The starting design was a 63-residue minibinder, modelled against a bacterial ASCH domain-containing protein. All structures and binding effects described here came from computation, and none was measured.

Target sequence: MKALSVVTHAGELICSGKKTLEIRRWLPEEIPLIDLAIVQNQHRLSMERPTDEEGMVVAVVDVCCVREWDREDAESACSQWDSGWYAWELENIRVVRGKFKAPAKRRIYSIDIDYETLSFTEHYQKK

Starting binder sequence: QISYEEAERLAEKLVKLYFGENATVTALELEEDYYGPYYRAYVNADGESRELKHFFDDDGYPQ

Structure prediction before any mutation:
């Protein structure tokens, strides 16, 4: 599967249905991103520390739209608004049953997970 | 850090993906703001001038 890491608590907010926008300063090289695994990290990733071995697979989402965000998006992003960022619309949010550890990495990366082995507790649809 | 040539190749791919197959990069500039360095692509999309600000080397996390 393809994966995207998120900071601590962002993954929890996605799993609760409160966070439906992920905010990044970069665009994915592919759209749509179908069955994108969400890996919650324990510390912020950087070029100096590009991997977190204590990542948790928490959800699977689809991303079919990426756009510039505006002030009204701050609530759905669960983030303070600032200009010049992109909102990744999180659709078909599937919360993983029995969340498990996997490495969190920067950008979009390949993760060794077979989608058919996952089960889900909740689904959130696009509003 | 991604090279200028790699950034230009990726910028050409991205502008076609987001602005349409006829979109082209007319200039690519390395810039910096509060959050660090990024590339700004200037774009011609069907005769319209557009811009794409892209952080090829940055994860770009808001808080």
């Amino acid at each position: 599967m393809k994966a995207l890491s998120v900071v601590t608590h962002a993954g929890e907010l996605i799993c609760s249905g409160k966070k439906t926008l992920e905010i990044r300063r970069w665009l994915p090289e592919e759209i749509p991103l179908i069955d994108l695994a969400i890996v919650q990290n324990q510390h912020r990733l950087s070029m100096e520390r590009p991997t977190d071995e204590e990542g948790m697979v928490v959800a699977v989402v689809d991303v079919c739209c990426v756009r510039e965000w505006d002030r009204e998006d701050a609530e759905s992003a669960c983030s303070q608004w600032d200009s010049g960022w992109y909102a990744w619309e999180l659709e078909n949010i599937r919360v993983v049953r029995g969340k498990f550890k996997a490495p969190a990495k920067r950008r979009i990366y390949s993760i060794d997970i077979d989608y058919e082995t996952l089960s889900f507790t909740e689904h959130y649809q696009k509003k | 850090q991604i090279s200028y040539e790699e950034a230009e190749r990726l910028a050409e791919k991205l502008v076609k993906l987001y602005f349409g197959e006829n979109a082209t990069v007319t200039a690519l500039e390395l810039e910096e703001d509060y959050y660090g360095p990024y590339y700004r692509a200037y774009v011609n999309a069907d005769g319209e001038s557009r811009e794409l600000k892209h952080f090829f080397d940055d994860d770009g996390y808001p808080q």

The binder's first helix lay along a target loop running from Leu27 to Ile31, and its third strand touched target Trp26, Leu27, Gly84 and Tyr86. Binder Asp33 and Tyr35 met target Arg25, while the acidic C-terminal tail reached Arg25, Arg106 and Arg107. Each trial made one mutation in the parent, meaning the best design up to that point, and was compared with it.

## Trial 1: L52W

Binder Leu52, in the third strand, packed against target Leu27. Replacing it with tryptophan was predicted to be deleterious, and the parent was kept. The mutant could not be placed on the target with confidence. A rigid indole may have been too large for a space that suited leucine.

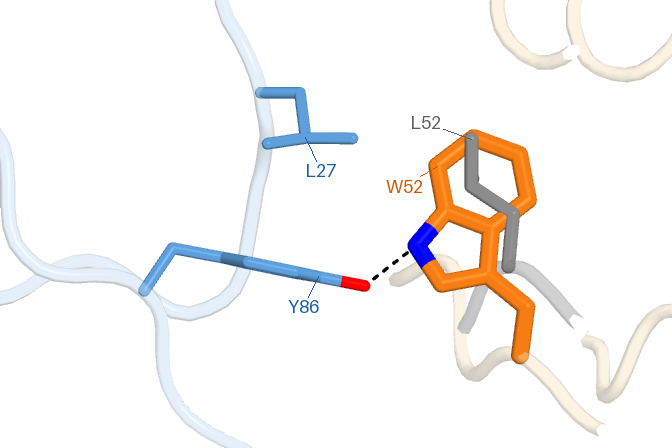
L52W near target Leu27 and Tyr86, with the old side chain gray, the new one orange and target residues blue. Dashes in these pictures mark polar contacts in a single prediction; the text goes by what most predictions agree on, which may be fewer bonds.

## Trial 2: L17Y

Leu17, on the binder's first helix, rested on target Glu29, Glu30 and Ile31. The tyrosine variant ranked worse and was dropped. It gave no reliable pose, so the reason is uncertain, but a long, flat ring probably fitted this loop less well than a compact aliphatic group.

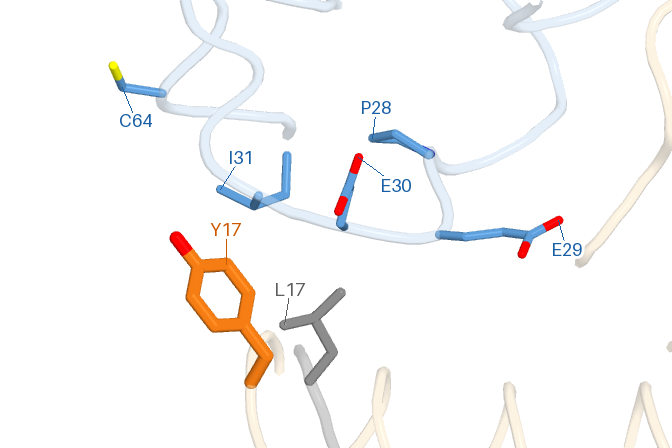
L17Y beside target Pro28, Glu29, Glu30, Ile31 and Cys64.

## Trial 3: G60F

Gly60, in the binder's tail, only grazed target Ile23 through Trp26, along with Trp85. Phenylalanine here was predicted to be neutral, so the parent stayed. The ring merely brushed target Arg44 and Trp85. Binder Asp59 gained contact with target Ser46, while binder Tyr35 and Tyr61 lost hydrogen bonds. The added bulk apparently found no pocket to fill.

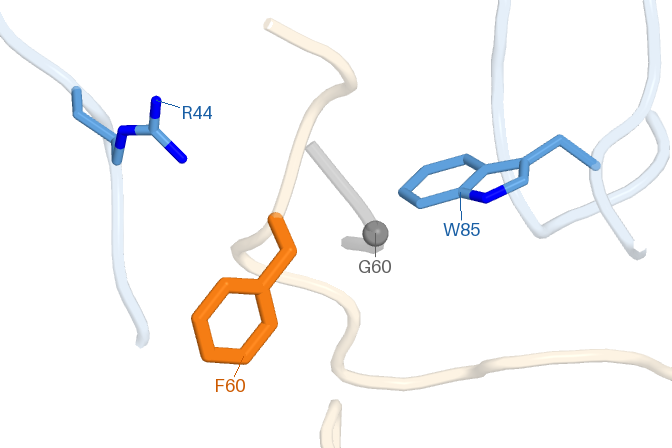
G60F with target Arg44 and Trp85, the old binder overlaid on the new pose.

## Trial 4: F56W

Binder Phe56, in the loop after the third strand, made only glancing contact with target Arg107. The change to tryptophan was predicted to be beneficial, and this design became the parent. Trp56 packed on Arg107, and the backbone of binder Asp57 formed a hydrogen bond to the same arginine, although some contacts farther along the tail were lost. An indole offers a broad, electron-rich face that suits arginine, which may explain the gain.

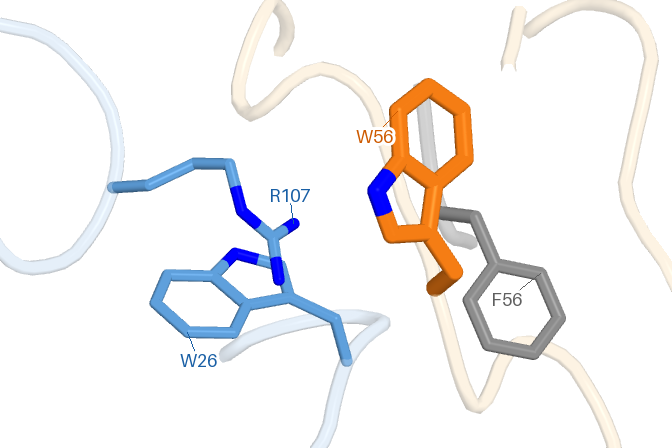
F56W next to target Trp26 and Arg107.

## Trial 5: L10K

Leu10, on the binder's first helix, packed against target Glu29 and was changed to lysine. Predicted binding was weaker, and the leucine was retained. Lys10 formed a salt bridge with Glu29, but binder Lys13 lost its own bridge to that residue. The mutation thus seems to have exchanged one ion pair for another while giving up a hydrophobic side chain.

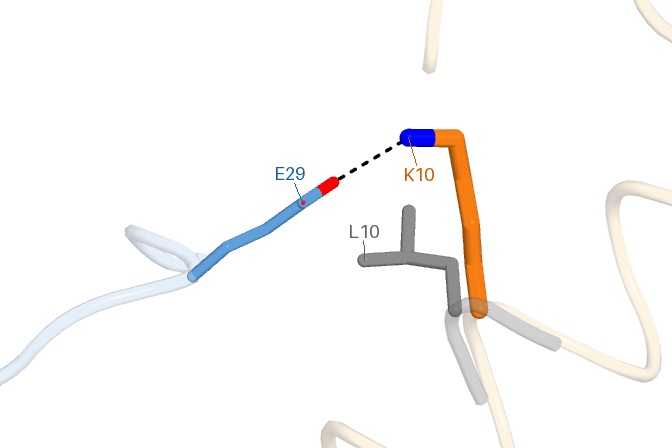
L10K facing target Glu29.

## Trial 6: Y18L

Tyr18, also on the first helix, packed on target Leu27 and Ile31 and hydrogen-bonded to the backbone of Pro28. Leucine in its place was predicted to be severely damaging and was rejected. No trustworthy arrangement of the complex emerged. Leucine is hydrophobic, but it has neither the ring nor the hydroxyl, and both may have helped to seat the helix.

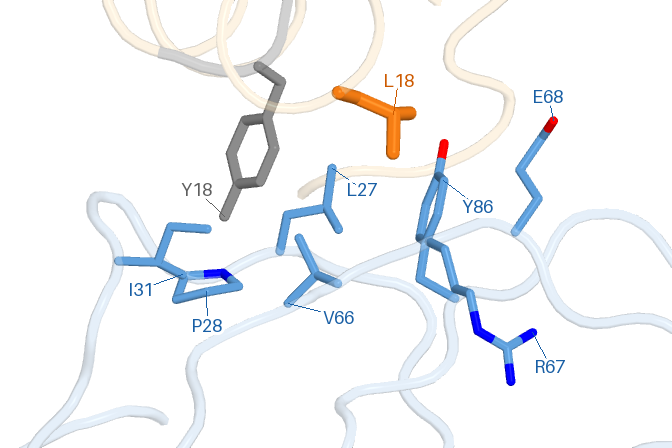
Y18L among target Leu27, Pro28, Ile31, Val66, Arg67, Glu68 and Tyr86.

## Trial 7: Y18V

The same tyrosine, with its contacts to target Leu27, Pro28 and Ile31, was next replaced by valine. This variant ranked far worse, leaving the parent in place. Its position on the target was again uncertain. Valine is shorter still, cannot make the side-chain hydrogen bond and is less comfortable in a helix, any of which could have contributed.

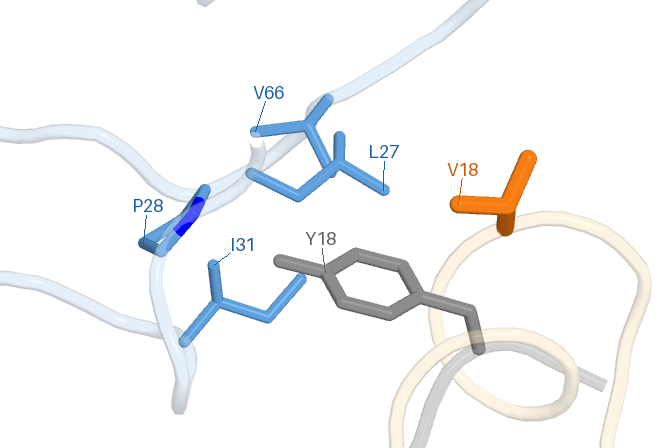
Y18V near target Leu27, Pro28, Ile31 and Val66.

## Trial 8: K53M

In the parent, binder Lys53 of the third strand lay only lightly against target Tyr86. Methionine was predicted to be deleterious and was not adopted. Met53 packed on target Gly84 and made a backbone hydrogen bond to Tyr86. However, binder His54 shifted from Arg25 and Gly84 toward Trp26 and Leu27, and binder Phe55 lost its backbone pairing with Leu27. The disturbance to these neighbours may have outweighed the local gain.

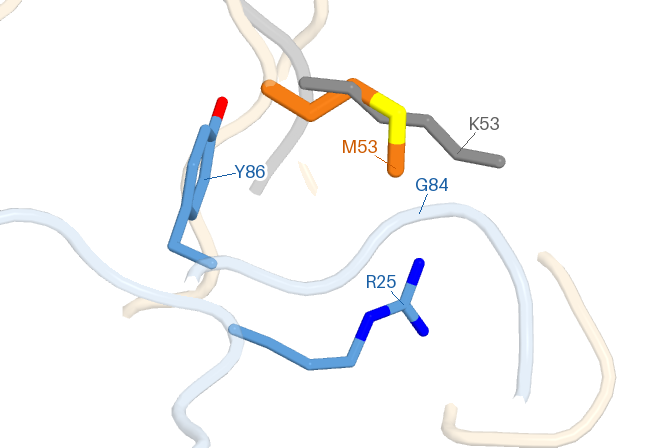
K53M with target Arg25, Gly84 and Tyr86.

## Trial 9: Y18M

Methionine was tried at binder Tyr18, which lay on target Leu27 and Ile31 and bonded to the Pro28 backbone. Predicted binding was much weaker, so the tyrosine stayed. Met18 still reached Leu27, but the Ile31 contact and the hydrogen bond were gone. Together with leucine and valine, this suggested that hydrophobicity alone was insufficient. The variants could not separate the value of the ring from that of the hydroxyl, since all lacked both.

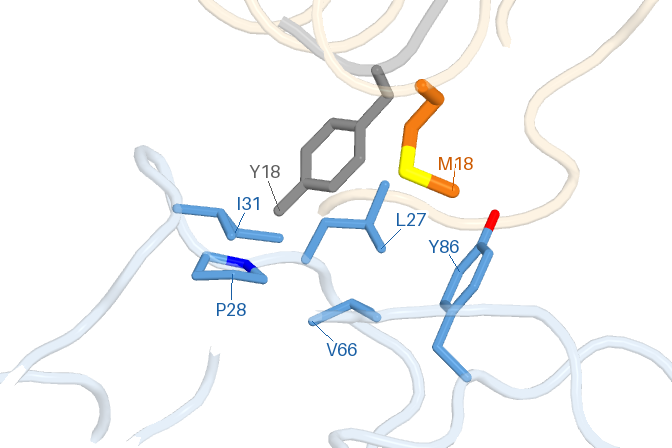
Y18M beside target Leu27, Pro28, Ile31, Val66 and Tyr86.

## Trial 10: L14F

Binder Leu14, one helical turn before Tyr18, packed on target Leu27. A phenylalanine at this position was predicted to be strongly deleterious and was discarded. The modelling found no convincing placement for the mutant. As at positions 17 and 52, an aromatic ring may have crowded a closely fitted surface.

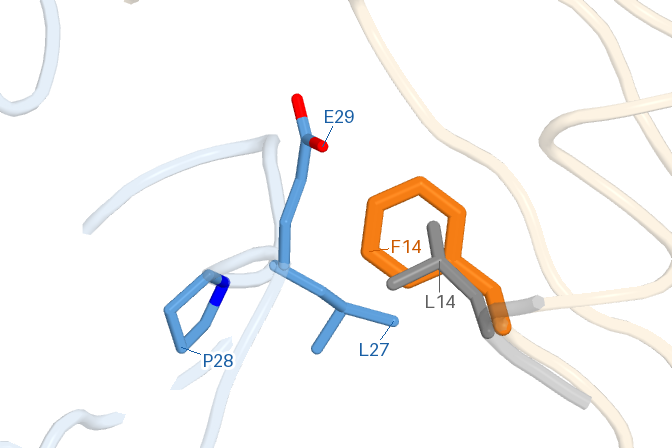
L14F against target Leu27, Pro28 and Glu29.

## Trial 11: P62I

Pro62, near the binder's C-terminus, had no lasting contact with the target in the parent. With isoleucine there, the design ranked worse and was set aside. Ile62 packed on target Trp85, but binder Trp56 no longer packed on Arg107, and the backbone bond between binder Phe55 and target Leu27 disappeared. Removing proline's constraint may have let the tail rearrange at the expense of more useful contacts.

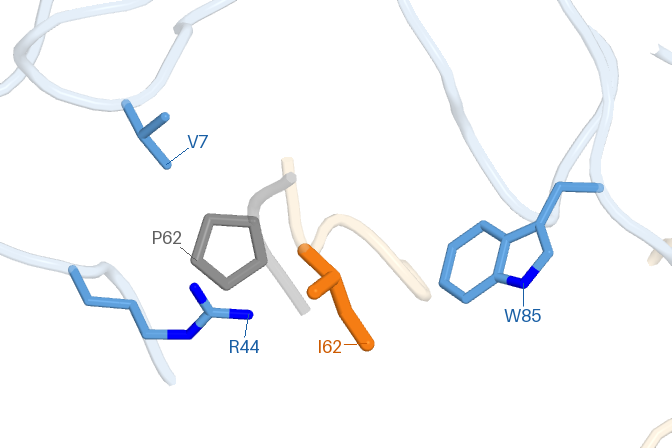
P62I near target Val7, Arg44 and Trp85.

## Trial 12: H54Y

His54, at the end of the binder's third strand, packed on target Arg25 and hydrogen-bonded to the backbone of Gly84. Tyrosine was predicted to be damaging, and the parent was unchanged. Tyr54 hardly reached Arg25 and lacked the bond to Gly84, while binder Trp56 lost its packing on Arg107. Histidine carries its polar atoms closer to the main chain, which probably suited this site better than a distant hydroxyl.

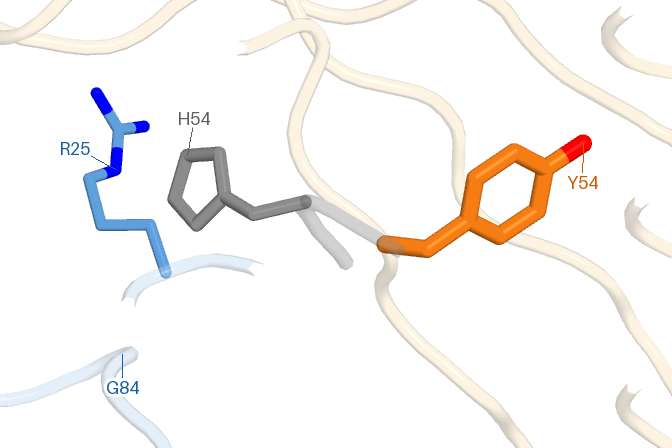
H54Y with target Arg25 and Gly84.

## Trial 13: F55V

Binder Phe55, just past the third strand, formed a backbone-to-backbone hydrogen bond with target Leu27. Its mutation to valine weakened predicted binding and was not kept. Val55 held no persistent target contact, and a new salt bridge from binder Lys53 to target Glu68 evidently did not compensate. Valine's branching close to the main chain may have altered the loop's shape, without supplying any contact in return.

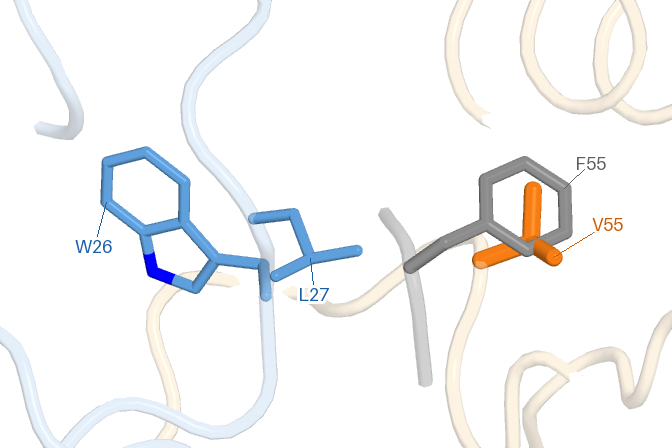
F55V beside target Trp26 and Leu27.

## Trial 14: F55Q

Phe55, still paired through its backbone with target Leu27, was then changed to glutamine. The mutation was predicted to be advantageous and was carried forward with F56W. Gln55 paired with the backbone of target Arg25 instead, added a side-chain hydrogen bond to it, and packed on both Arg25 and Trp85. Binder Tyr38 and Lys53 also came to rest on Trp85, while Tyr35 left it. Glutamine combines reach with a polar tip, a pairing that phenylalanine and valine lack and that probably suited this partly polar surface.

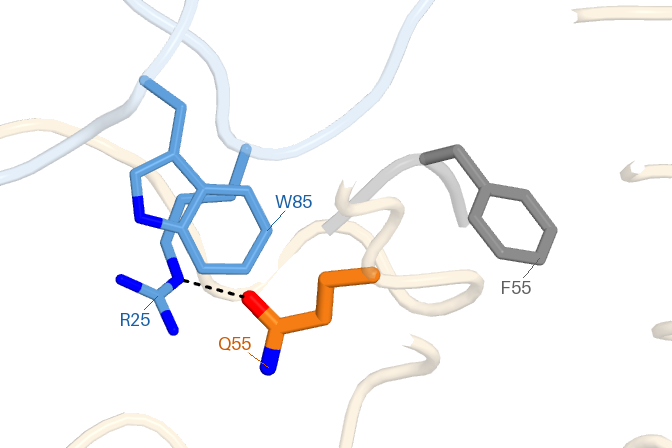
F55Q with target Arg25 and Trp85, the old binder superposed on the new pose.

## Trial 15: D33Y

Asp33, in a binder loop, formed a salt bridge with target Arg25. The tyrosine substitution ranked far worse, and the aspartate was retained. Tyr33 packed on Arg25 and Trp85, while binder Asp58 took up a salt bridge with Arg25 and lost the one it had with Arg106. Packing was apparently a poor substitute for charge here, perhaps in part because the tail was drawn away from another partner.

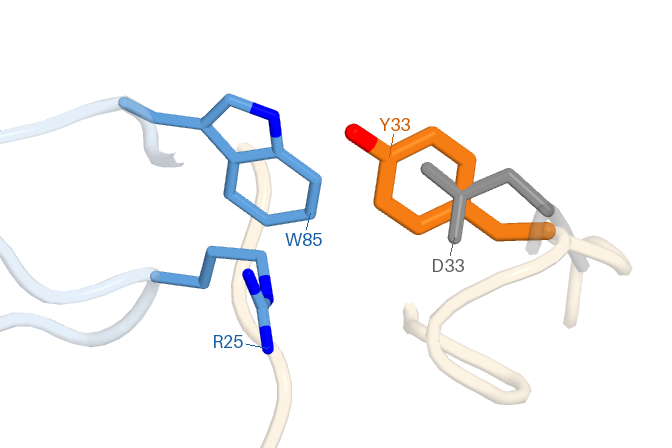
D33Y next to target Arg25 and Trp85.

## Trial 16: K13D

Lys13, on the binder's first helix, both packed on target Glu29 and formed a salt bridge with it. Reversing the charge with aspartate was predicted to be deleterious, so the parent stood. Asp13 made no consistent contact with the target. A short acidic side chain could not replace the ion pair and was probably repelled by the glutamate.

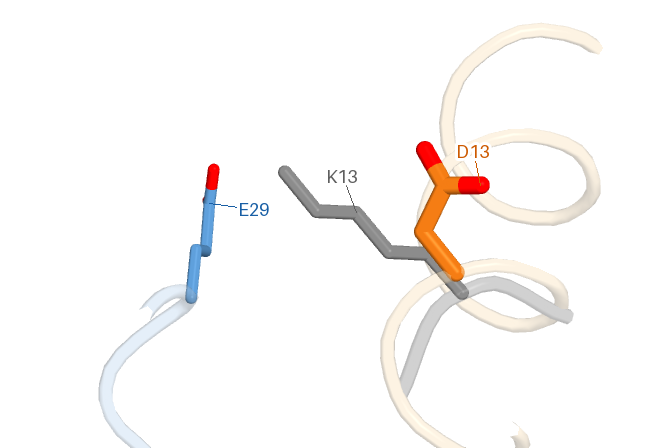
K13D opposite target Glu29.

## Trial 17: Y18L

Leucine was tried again at binder Tyr18, now in the parent carrying Gln55, where the tyrosine packed on target Leu27 and bonded to the Pro28 backbone. Predicted binding was far weaker, and the mutation was rejected. The binder adopted a different pose, with Leu18 against target His9, Glu12 and Leu13. This supported the inference that the tyrosine helped to fix the binder's placement.

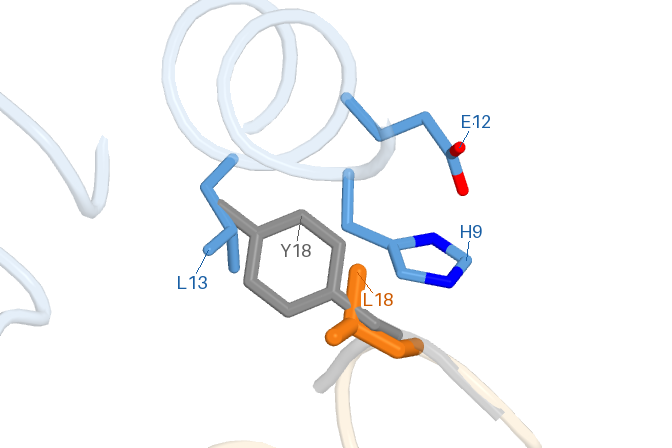
Y18L near target His9, Glu12 and Leu13, with the old binder laid over the new pose.

## Trial 18: Y38F

Tyr38, in the binder's second strand, packed on target Trp85. Removing its hydroxyl to give phenylalanine was predicted to be beneficial, and the mutant became the parent. Phe38 kept the Trp85 contact. Binder Asp58 gained hydrogen bonds to target Arg25 and Trp26 but lost its salt bridge with Arg106, and binder His54 moved off Leu27. The contacts did not clearly explain the gain, though a hydroxyl with no target partner may have been costly to bury.

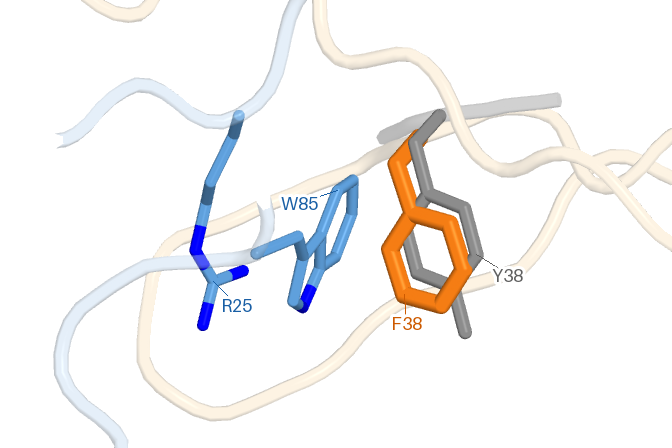
Y38F with target Arg25 and Trp85.

## The final design

The best design combined F56W, F55Q and Y38F. It ranked far better than the starting design, and its interface was predicted with confidence.

Final binder sequence: QISYEEAERLAEKLVKLYFGENATVTALELEEDYYGPFYRAYVNADGESRELKHQWDDDGYPQ

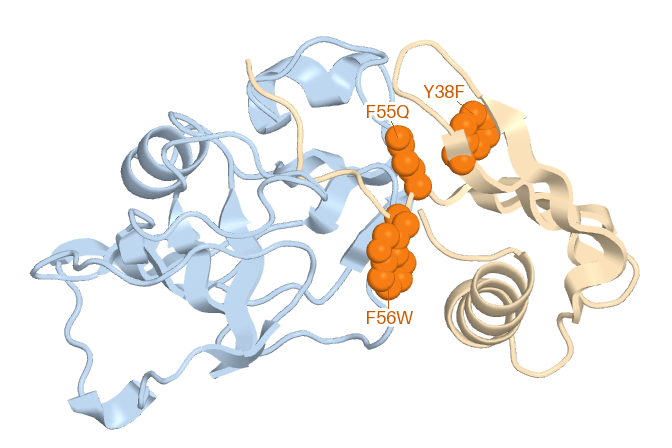
The final complex, with the target pale blue, the binder pale orange and the side chains changed from the start as orange spheres.

## What the target wanted from a binder

Along the target loop from Leu27 to Ile31, the predictions favored a close aliphatic fit from binder Leu14, Leu17 and Leu52, anchored by Tyr18 and its hydrogen bond to the Pro28 backbone. At target Glu29, they favored a positive charge at binder position 13, with leucine beside it at position 10.

Around target Arg25 and Trp85, the preferred side chains were an acid at binder position 33, a long, neutral polar group such as glutamine at 55, and a plain phenyl ring at 38. Target Arg107 was better served by tryptophan than by phenylalanine at 56. Binder Asp57 and Asp59 paired with target Arg106 in the final model, and Asp58 lay along Arg24 to Trp26, although these aspartates were never varied.

The predictions disfavored aromatic bulk at binder positions 14, 17 and 52, aliphatic replacements for Tyr18, and loss of the complementary charges at 13 and 33. Lys53, His54 and Pro62 were also preferred to the alternatives tried. A new contact at the mutated position was often not enough, particularly when it came with the loss of contacts elsewhere.